Interviewer: The target is a TlpA family protein disulfide reductase from Acidobacteriota.

Its sequence is: MHHQEGEESLVRYLALATAVVLAACSSSGPRLIPLDAAGYSKLIADHKGQILLVDFWATWCEPCLKELPELARLQKRLPGRFKLLAISADEPEQEGEAVKVLLKSGLTPPFFIKRPGEDDAFIRTVDPVWSGALPAVFLYDRQGRRLRSFIGETQTSVIEAALAELR

The starting nanobody is: QVQLQESGGGLVQPGGSLRLSCAASGFVDSIPIERWYRQAPGEEREFVAFIINYNGKTNYADSVKGRFTISRDNGKNTLYLQMNSLKPEDTAVYFCVARQNFVGESWGQGTQVTVSS

Modelled complex:
Amino acid sequence: MHHQEGEESLVRYLALATAVVLAACSSSGPRLIPLDAAGYSKLIADHKGQILLVDFWATWCEPCLKELPELARLQKRLPGRFKLLAISADEPEQEGEAVKVLLKSGLTPPFFIKRPGEDDAFIRTVDPVWSGALPAVFLYDRQGRRLRSFIGETQTSVIEAALAELR
Amino acid sequence: QVQLQESGGGLVQPGGSLRLSCAASGFVDSIPIERWYRQAPGEEREFVAFIINYNGKTNYADSVKGRFTISRDNGKNTLYLQMNSLKPEDTAVYFCVARQNFVGESWGQGTQVTVSS
């Protein structure tokens, strides 16, 4: 008496198909969390209590690509001294490349990307005197106040010195 | 302001090839990334390919991978799209675009590509 053989075969096929679908969904790696201006403000507010370095970068920005791994190493050398948040200014079609760069640079999720459009409003929210030029690093104190802006190619030692001035 | 002008479109049979050109003029020496988009009648504009100026890295929409090649001649400020193994579904107006967050956006006027037997 074998009235259950066909049902077991179907269940096994469905389970295998489910496993294959799940494996395929993980092939692209972690996603970037999109931010508009309000999302940026919330991100800063959610990290009150921590010193933040917020790094704006893009896959097309050669000095950004040199700076990212240096900042990642600095965070590792100074555990608990600050949190590094990387925000890509890439367009959505570049997301895959941006994730590869972040992982190669030694960063771990979560990762962020500026949503397309509304550039002036976004820039004003971050720093009203910033032109949007990359690379850009913004230093926030534990109260969420922006203390320093490092616009353009900046040696990591300059950023490290600024961190040392904070408690 | 960057000004973009496409050329090289035309009528071609399936399996054929075309090479599109995009000449850039005006404020051109700091365009970091350049793109091709296309738009078929009644459709939204669709990403085709990009190239990053300083390192030549490229990416393609899945629908054109292996058939299209984007390239740039920095000495002439000219962007190219080599289109091989063309199919009827490639029929569209093709635009070159200089668009990037925080930098700005410029589109060419477009060039028509028609693939029909």

Designer: All structures and binding changes here are computed predictions, not measurements.

Interviewer: What does Pro32Met/Phe50Pro/Lys57Arg/Val103Ile do to the nanobody?

Designer: Predicted binding is reduced, so the start remains the reference, the best design so far and the basis for the next trial. Binder Pro32 and Phe50 originally rest on target Trp60 and Gln94, Lys57 pairs with target Glu97, and Val103 only grazes the surface. The variant has no reliable pose, leaving the cause open.

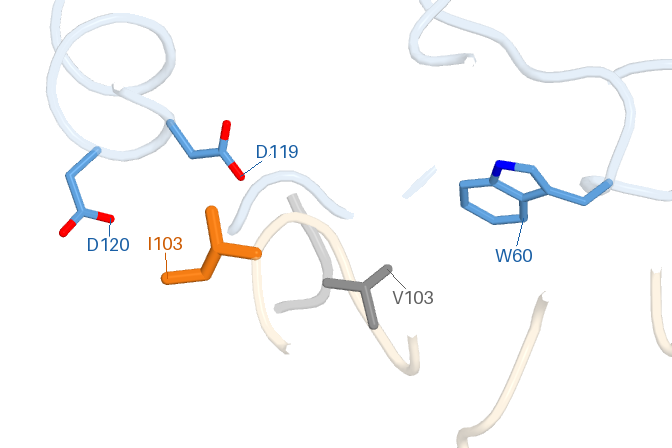
Val103Ile overlaid on the earlier pose, with the old side chain gray, the new one orange, and target Trp60, Asp119 and Asp120 blue. Here and below, any dashes link polar atoms that lie close in one sampled model; the text goes by what most predictions agree on, which may be fewer bonds.

Interviewer: And Pro32Lys/Arg35Pro?

Designer: It ranks lower. Binder Arg35 forms a salt bridge with target Glu93 and a hydrogen bond with target Gln94. Proline can supply neither and may distort the backbone, though the new contacts are uncertain.

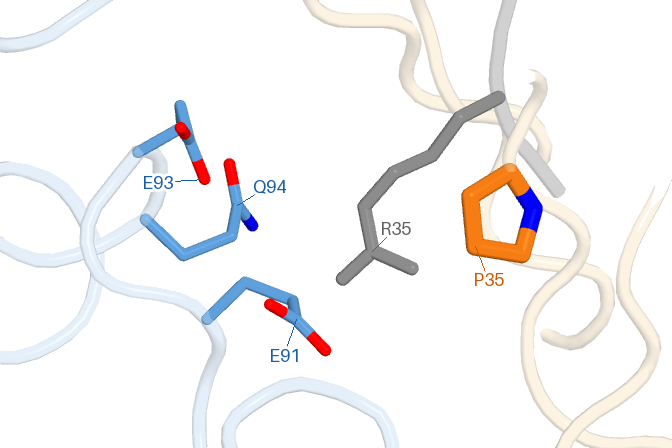
Arg35Pro beside target Glu91, Glu93 and Gln94.

Interviewer: How about Pro32Ile/Arg35Leu/Ile52Ser/Tyr54Ser?

Designer: That scores below the reference. Binder Ile52 and Tyr54 both lie against target Trp60, and small serines would probably cover its ring poorly. The binder also gives up Arg35's charge, and no dependable pose emerges.

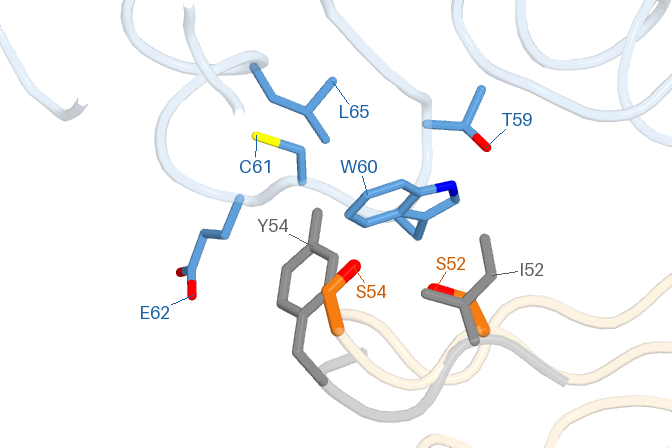
Tyr54Ser/Ile52Ser overlaid on the earlier pose near target Thr59, Trp60 and Glu62.

Interviewer: What happens with Tyr54Phe/Arg99Gln?

Designer: Predicted binding is greatly improved, and this becomes the reference. Binder Phe54 keeps target Trp60 and Glu62 and adds Leu65, a nonpolar neighbour that may suit a ring without a hydroxyl. Position 99 trades a salt bridge with target Glu91 for contact with Trp60.

The pose also shifts. Binder Phe102, already nestled among target Phe122, Trp130 and their neighbours, gains a backbone hydrogen bond with target Gly132 and contact with Leu134, while binder Gln100 lets go of target Trp60. Neither substitution can be credited alone.

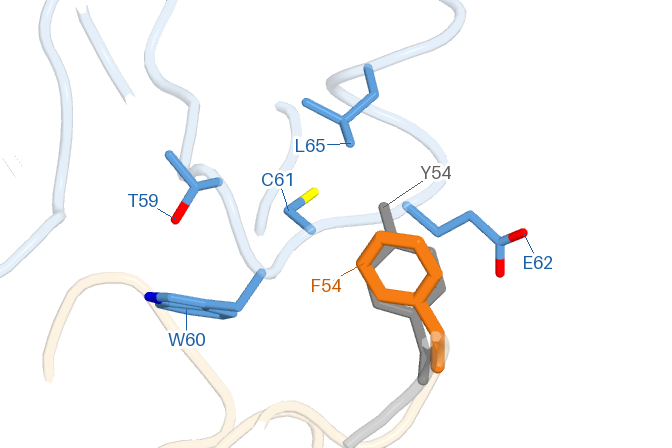
Tyr54Phe with target Trp60, Glu62 and Leu65.

Interviewer: From there, what of Ile52Leu/Phe54Leu/Lys57Phe/Phe102Asn?

Designer: It is expected to be a much weaker binder. Binder Phe102 occupies a largely nonpolar pocket lined by target Phe56, Ala89, Phe122 and Trp130, which probably suits a small, polar asparagine badly. Lys57Phe also removes the charge facing target Glu97. The variant cannot be placed reliably.

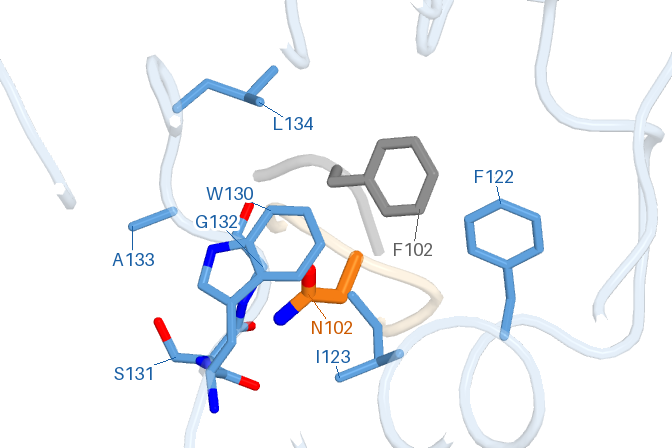
Phe102Asn overlaid on the earlier pose among target Phe122, Trp130 and Gly132.

Interviewer: And Ile33Ala/Arg35Tyr/Phe50Leu/Glu105Val?

Designer: It is inferior by the score. The nanobody sits differently, with its Tyr35 and Val105 against target Trp60. Position 35 now hydrogen-bonds to the backbone of target Leu134 instead of to Gln94. Binder positions 33 and 50, formerly against target Trp60 and Glu93/Gln94 respectively, make only glancing contacts, which may outweigh the gains.

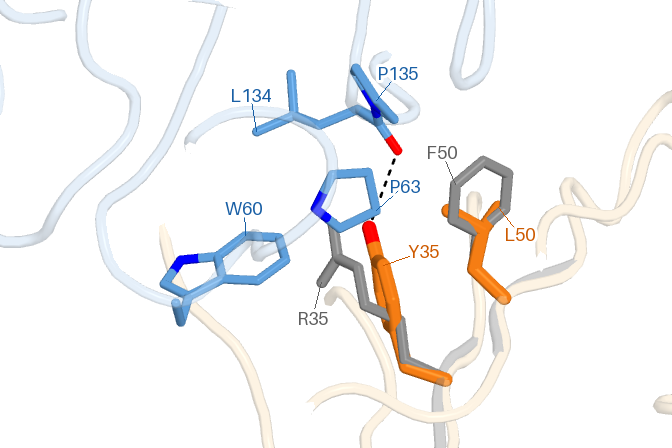
Arg35Tyr/Phe50Leu near target Trp60, Pro63, Leu134 and Pro135, with the old binder overlaid on the new pose.

Interviewer: Where does Pro32Asp/Phe50Asp/Gln99Pro/Phe102Ser land?

Designer: Far below the reference. Its pose is unresolved, but serine would leave the binder's pocket-filling position much smaller, and Asp50 would bring negative charge toward target Glu93. Binder Pro32 and Gln99, both partners of target Trp60, are replaced too.

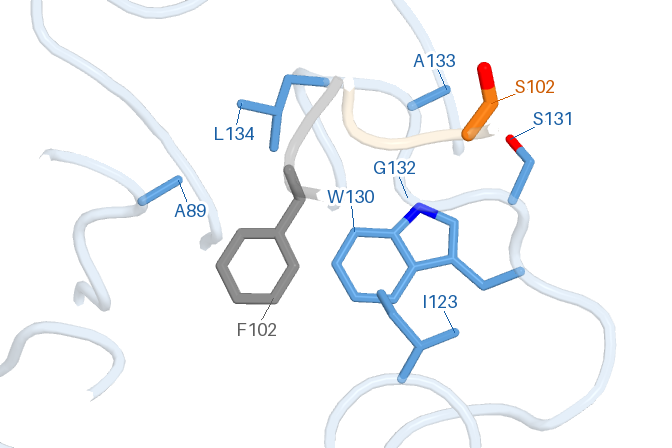
Phe102Ser overlaid on the earlier pose near target Ala89, Trp130 and Gly132.

Interviewer: What about Pro32Thr/Ile33Met?

Designer: Predicted binding is sharply reduced. Both positions still touch target Trp60, and binder Met33 adds target Gln94. Elsewhere, binder Phe102 loses target Leu134, while binder Lys57 gains packing against target Glu97. These modest differences don't explain so large a drop.

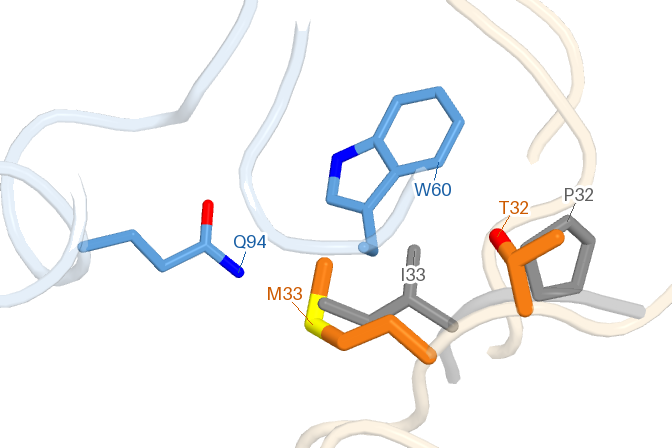
Ile33Met/Pro32Thr beside target Trp60 and Gln94.

Interviewer: And Ile33Leu/Phe102Ser?

Designer: This trial ranks far lower. Leucine preserves the nonpolar character facing target Trp60, whereas serine removes the ring from the target's pocket. I suspect the serine, but it isn't isolated, and there is no trustworthy pose to check.

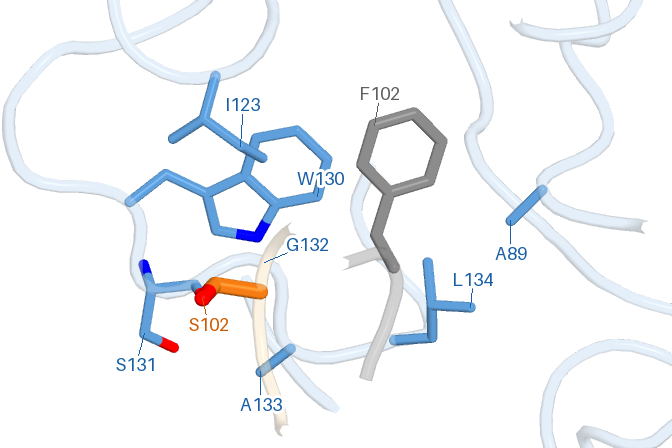
Phe102Ser overlaid on the earlier pose beside target Ile123, Trp130 and Leu134.

Interviewer: How does Asn101Thr/Val103Arg fare?

Designer: A much weaker binder is predicted. In the reference, binder Asn101 lies against target Gly132 and Ala133, and binder Val103 against target Asp119 and Ile123. Arginine could in principle pair with that aspartate, but no clear pose supports this. Branching or extra length may fit poorly at the pocket's rim.

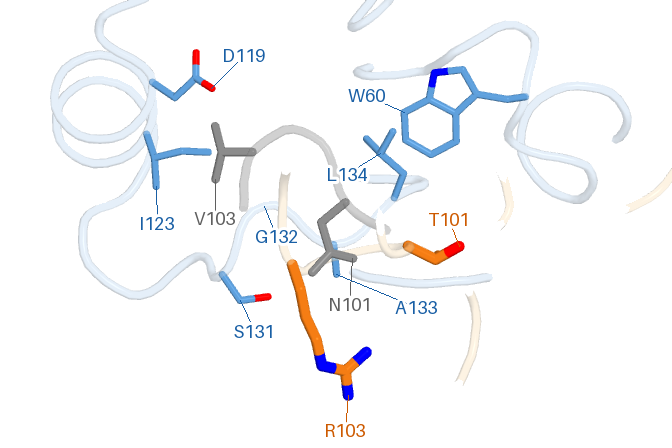
Val103Arg/Asn101Thr overlaid on the earlier pose near target Asp119, Ile123, Gly132 and Ala133.

Interviewer: What comes of Ile33Lys/Phe50Tyr/Asn101Lys/Phe102Tyr?

Designer: It scores far below the reference. Binder Lys33 adds a hydrogen bond to target Gln94, and Tyr50 keeps the same partners, but Lys101 leaves target Gly132 and Ala133. Binder Tyr102 stays at the pocket yet loses target Phe56, Phe122, Leu134 and the backbone bond to Gly132. Its hydroxyl may be unwelcome in that nonpolar space.

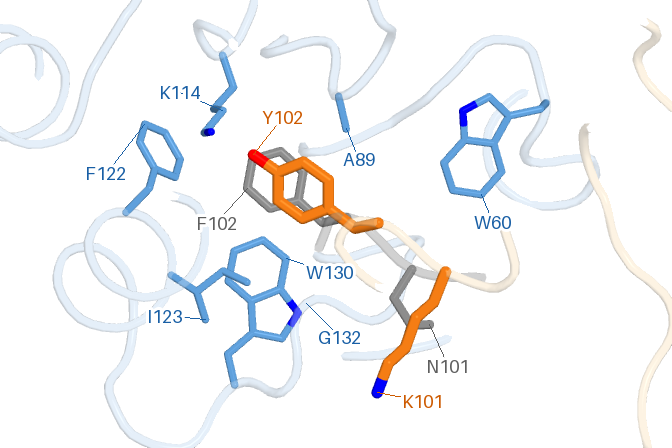
Phe102Tyr/Asn101Lys with target Trp60, Phe122, Trp130 and Gly132.

Interviewer: And Phe54Arg/Gln99Gly?

Designer: By the score it is far inferior. Binder Arg54 gains a salt bridge with target Glu62 but loses Trp60 and Leu65, and binder Gly99 has no lasting contact. The pose shifts, adding framework contacts with target Glu91 and Gln94 while separating binder Phe102 from target Phe56 and Phe122. The new polar contacts apparently cannot replace the nonpolar packing.

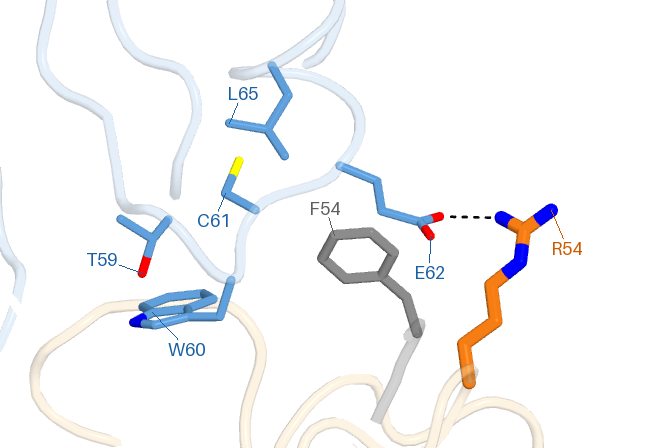
Phe54Arg beside target Trp60, Glu62 and Leu65.

Interviewer: What about Ile33Ala/Arg35His/Phe54Tyr/Lys57Val?

Designer: Predicted binding is greatly reduced. Alanine offers target Trp60 less surface, histidine may not reach target Gln94, and valine cannot form a salt bridge with target Glu97. The hydroxyl also returns at binder position 54. With the pose uncertain, any of these could contribute.

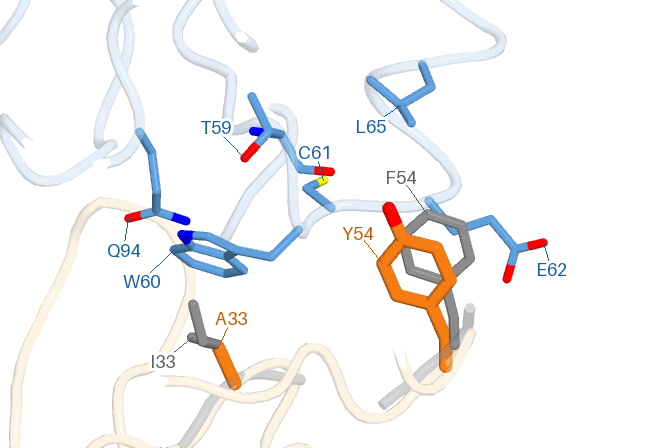
Phe54Tyr/Ile33Ala overlaid on the earlier pose near target Trp60, Leu65 and Gln94.

Interviewer: How does Pro32Asn/Phe54Leu compare?

Designer: It ranks much lower. Both original rings lean on target Trp60, and binder Phe54 also reaches target Glu62 and Leu65. A polar asparagine and a smaller leucine may cover this patch less well, though their placement is unknown.

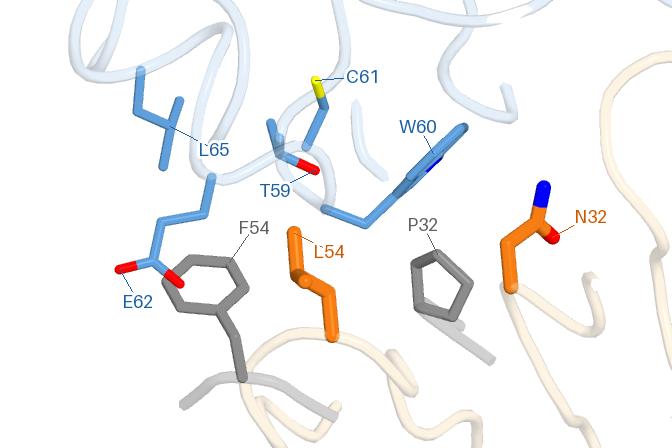
Phe54Leu/Pro32Asn with target Trp60, Glu62 and Leu65.

Interviewer: And Phe50Gln/Phe54Ala/Gln99Tyr/Val103Asn?

Designer: Expected binding is far weaker. The binder loses nonpolar surface facing target Gln94, Leu65 and Ile123, while position 99 grows bulkier beside target Trp60. Lost packing is plausible, but no settled pose confirms it.

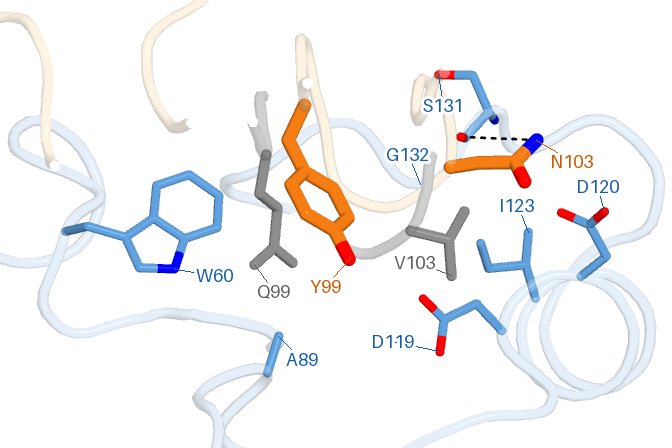
Val103Asn/Gln99Tyr near target Trp60, Asp119 and Ile123.

Interviewer: What does Ile52Pro/Phe54Trp give?

Designer: A design scoring far below the reference. Both original residues touch target Trp60. Proline may reshape the binder's CDR2 loop, and tryptophan may be too large there, but the variant's arrangement is too uncertain to tell.

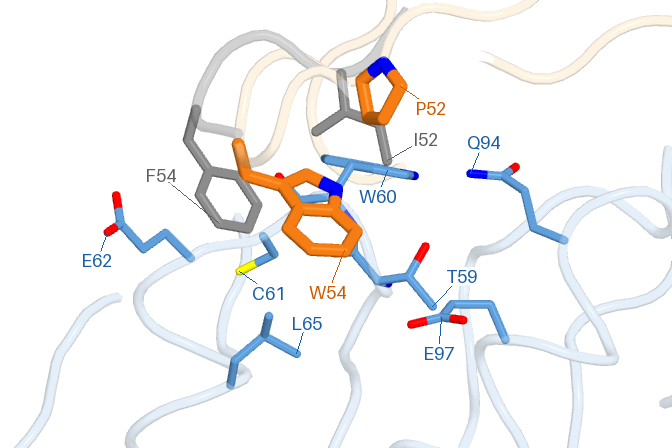
Phe54Trp/Ile52Pro overlaid on the earlier pose near target Thr59, Trp60 and Leu65.

Interviewer: And Pro32Lys/Lys57Leu/Gly104Ser/Glu105Lys?

Designer: It ranks far higher and becomes the reference. Binder Glu105 sits near the like-charged target Glu91, whereas Lys105 forms salt bridges with target Glu91 and Asp119. Turning repulsion into attraction is a likely contributor, though no variant isolates it.

Binder Lys32 still rests on target Trp60, Leu57 replaces the salt bridge to target Glu97 with packing, and position 104 still has no steady partner. Elsewhere, binder Ile52 gains target Thr59, and binder Phe102 loses target Leu134.

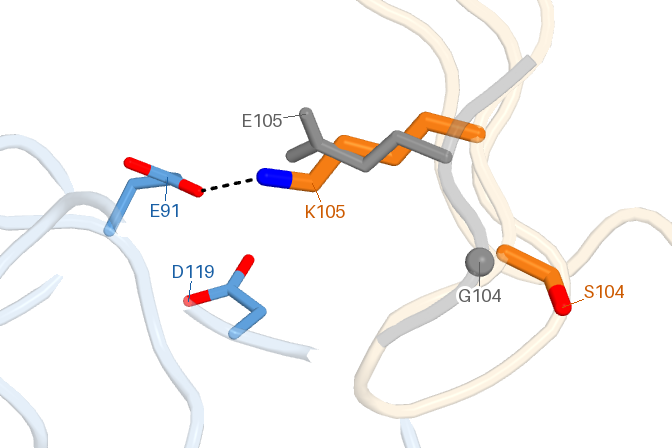
Glu105Lys/Gly104Ser with target Glu91 and Asp119.

Interviewer: Which design is best overall?

Designer: The one carrying Tyr54Phe/Arg99Gln and Pro32Lys/Lys57Leu/Gly104Ser/Glu105Lys. It scores far above the start, and its interface is predicted with confidence.

Its sequence is: QVQLQESGGGLVQPGGSLRLSCAASGFVDSIKIERWYRQAPGEEREFVAFIINFNGLTNYADSVKGRFTISRDNGKNTLYLQMNSLKPEDTAVYFCVAQQNFVSKSWGQGTQVTVSS

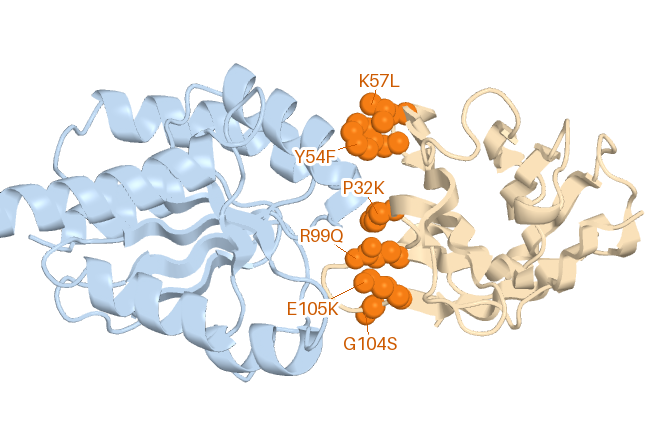
The whole final complex, with the target pale blue, the binder pale orange, and side chains that differ from the start as orange spheres.

Interviewer: What does this target want from a binder?

Designer: The predictions favor phenylalanine at binder position 102, filling the pocket of target Phe56, Phe122 and Trp130 and bonding through its backbone to Gly132. Compact binder residues, Asn101 and Val103, flank it.

They also favor surrounding target Trp60 with the binder's nonpolar Ile33, Ile52 and Phe54, helped by Gln99 and either proline or lysine at 32. Along the target's acidic surface, they favor binder Lys105 between target Glu91 and Asp119, binder Arg35 bonding to target Gln94, and binder Phe47, Phe50 and Leu57 against target Glu93, Gln94 and Glu97.

They argue against polar replacements at binder position 102, even tyrosine, against smaller, larger or charged side chains at 54, and against new prolines at the interface. Since every trial combines substitutions, each of these preferences is an inference.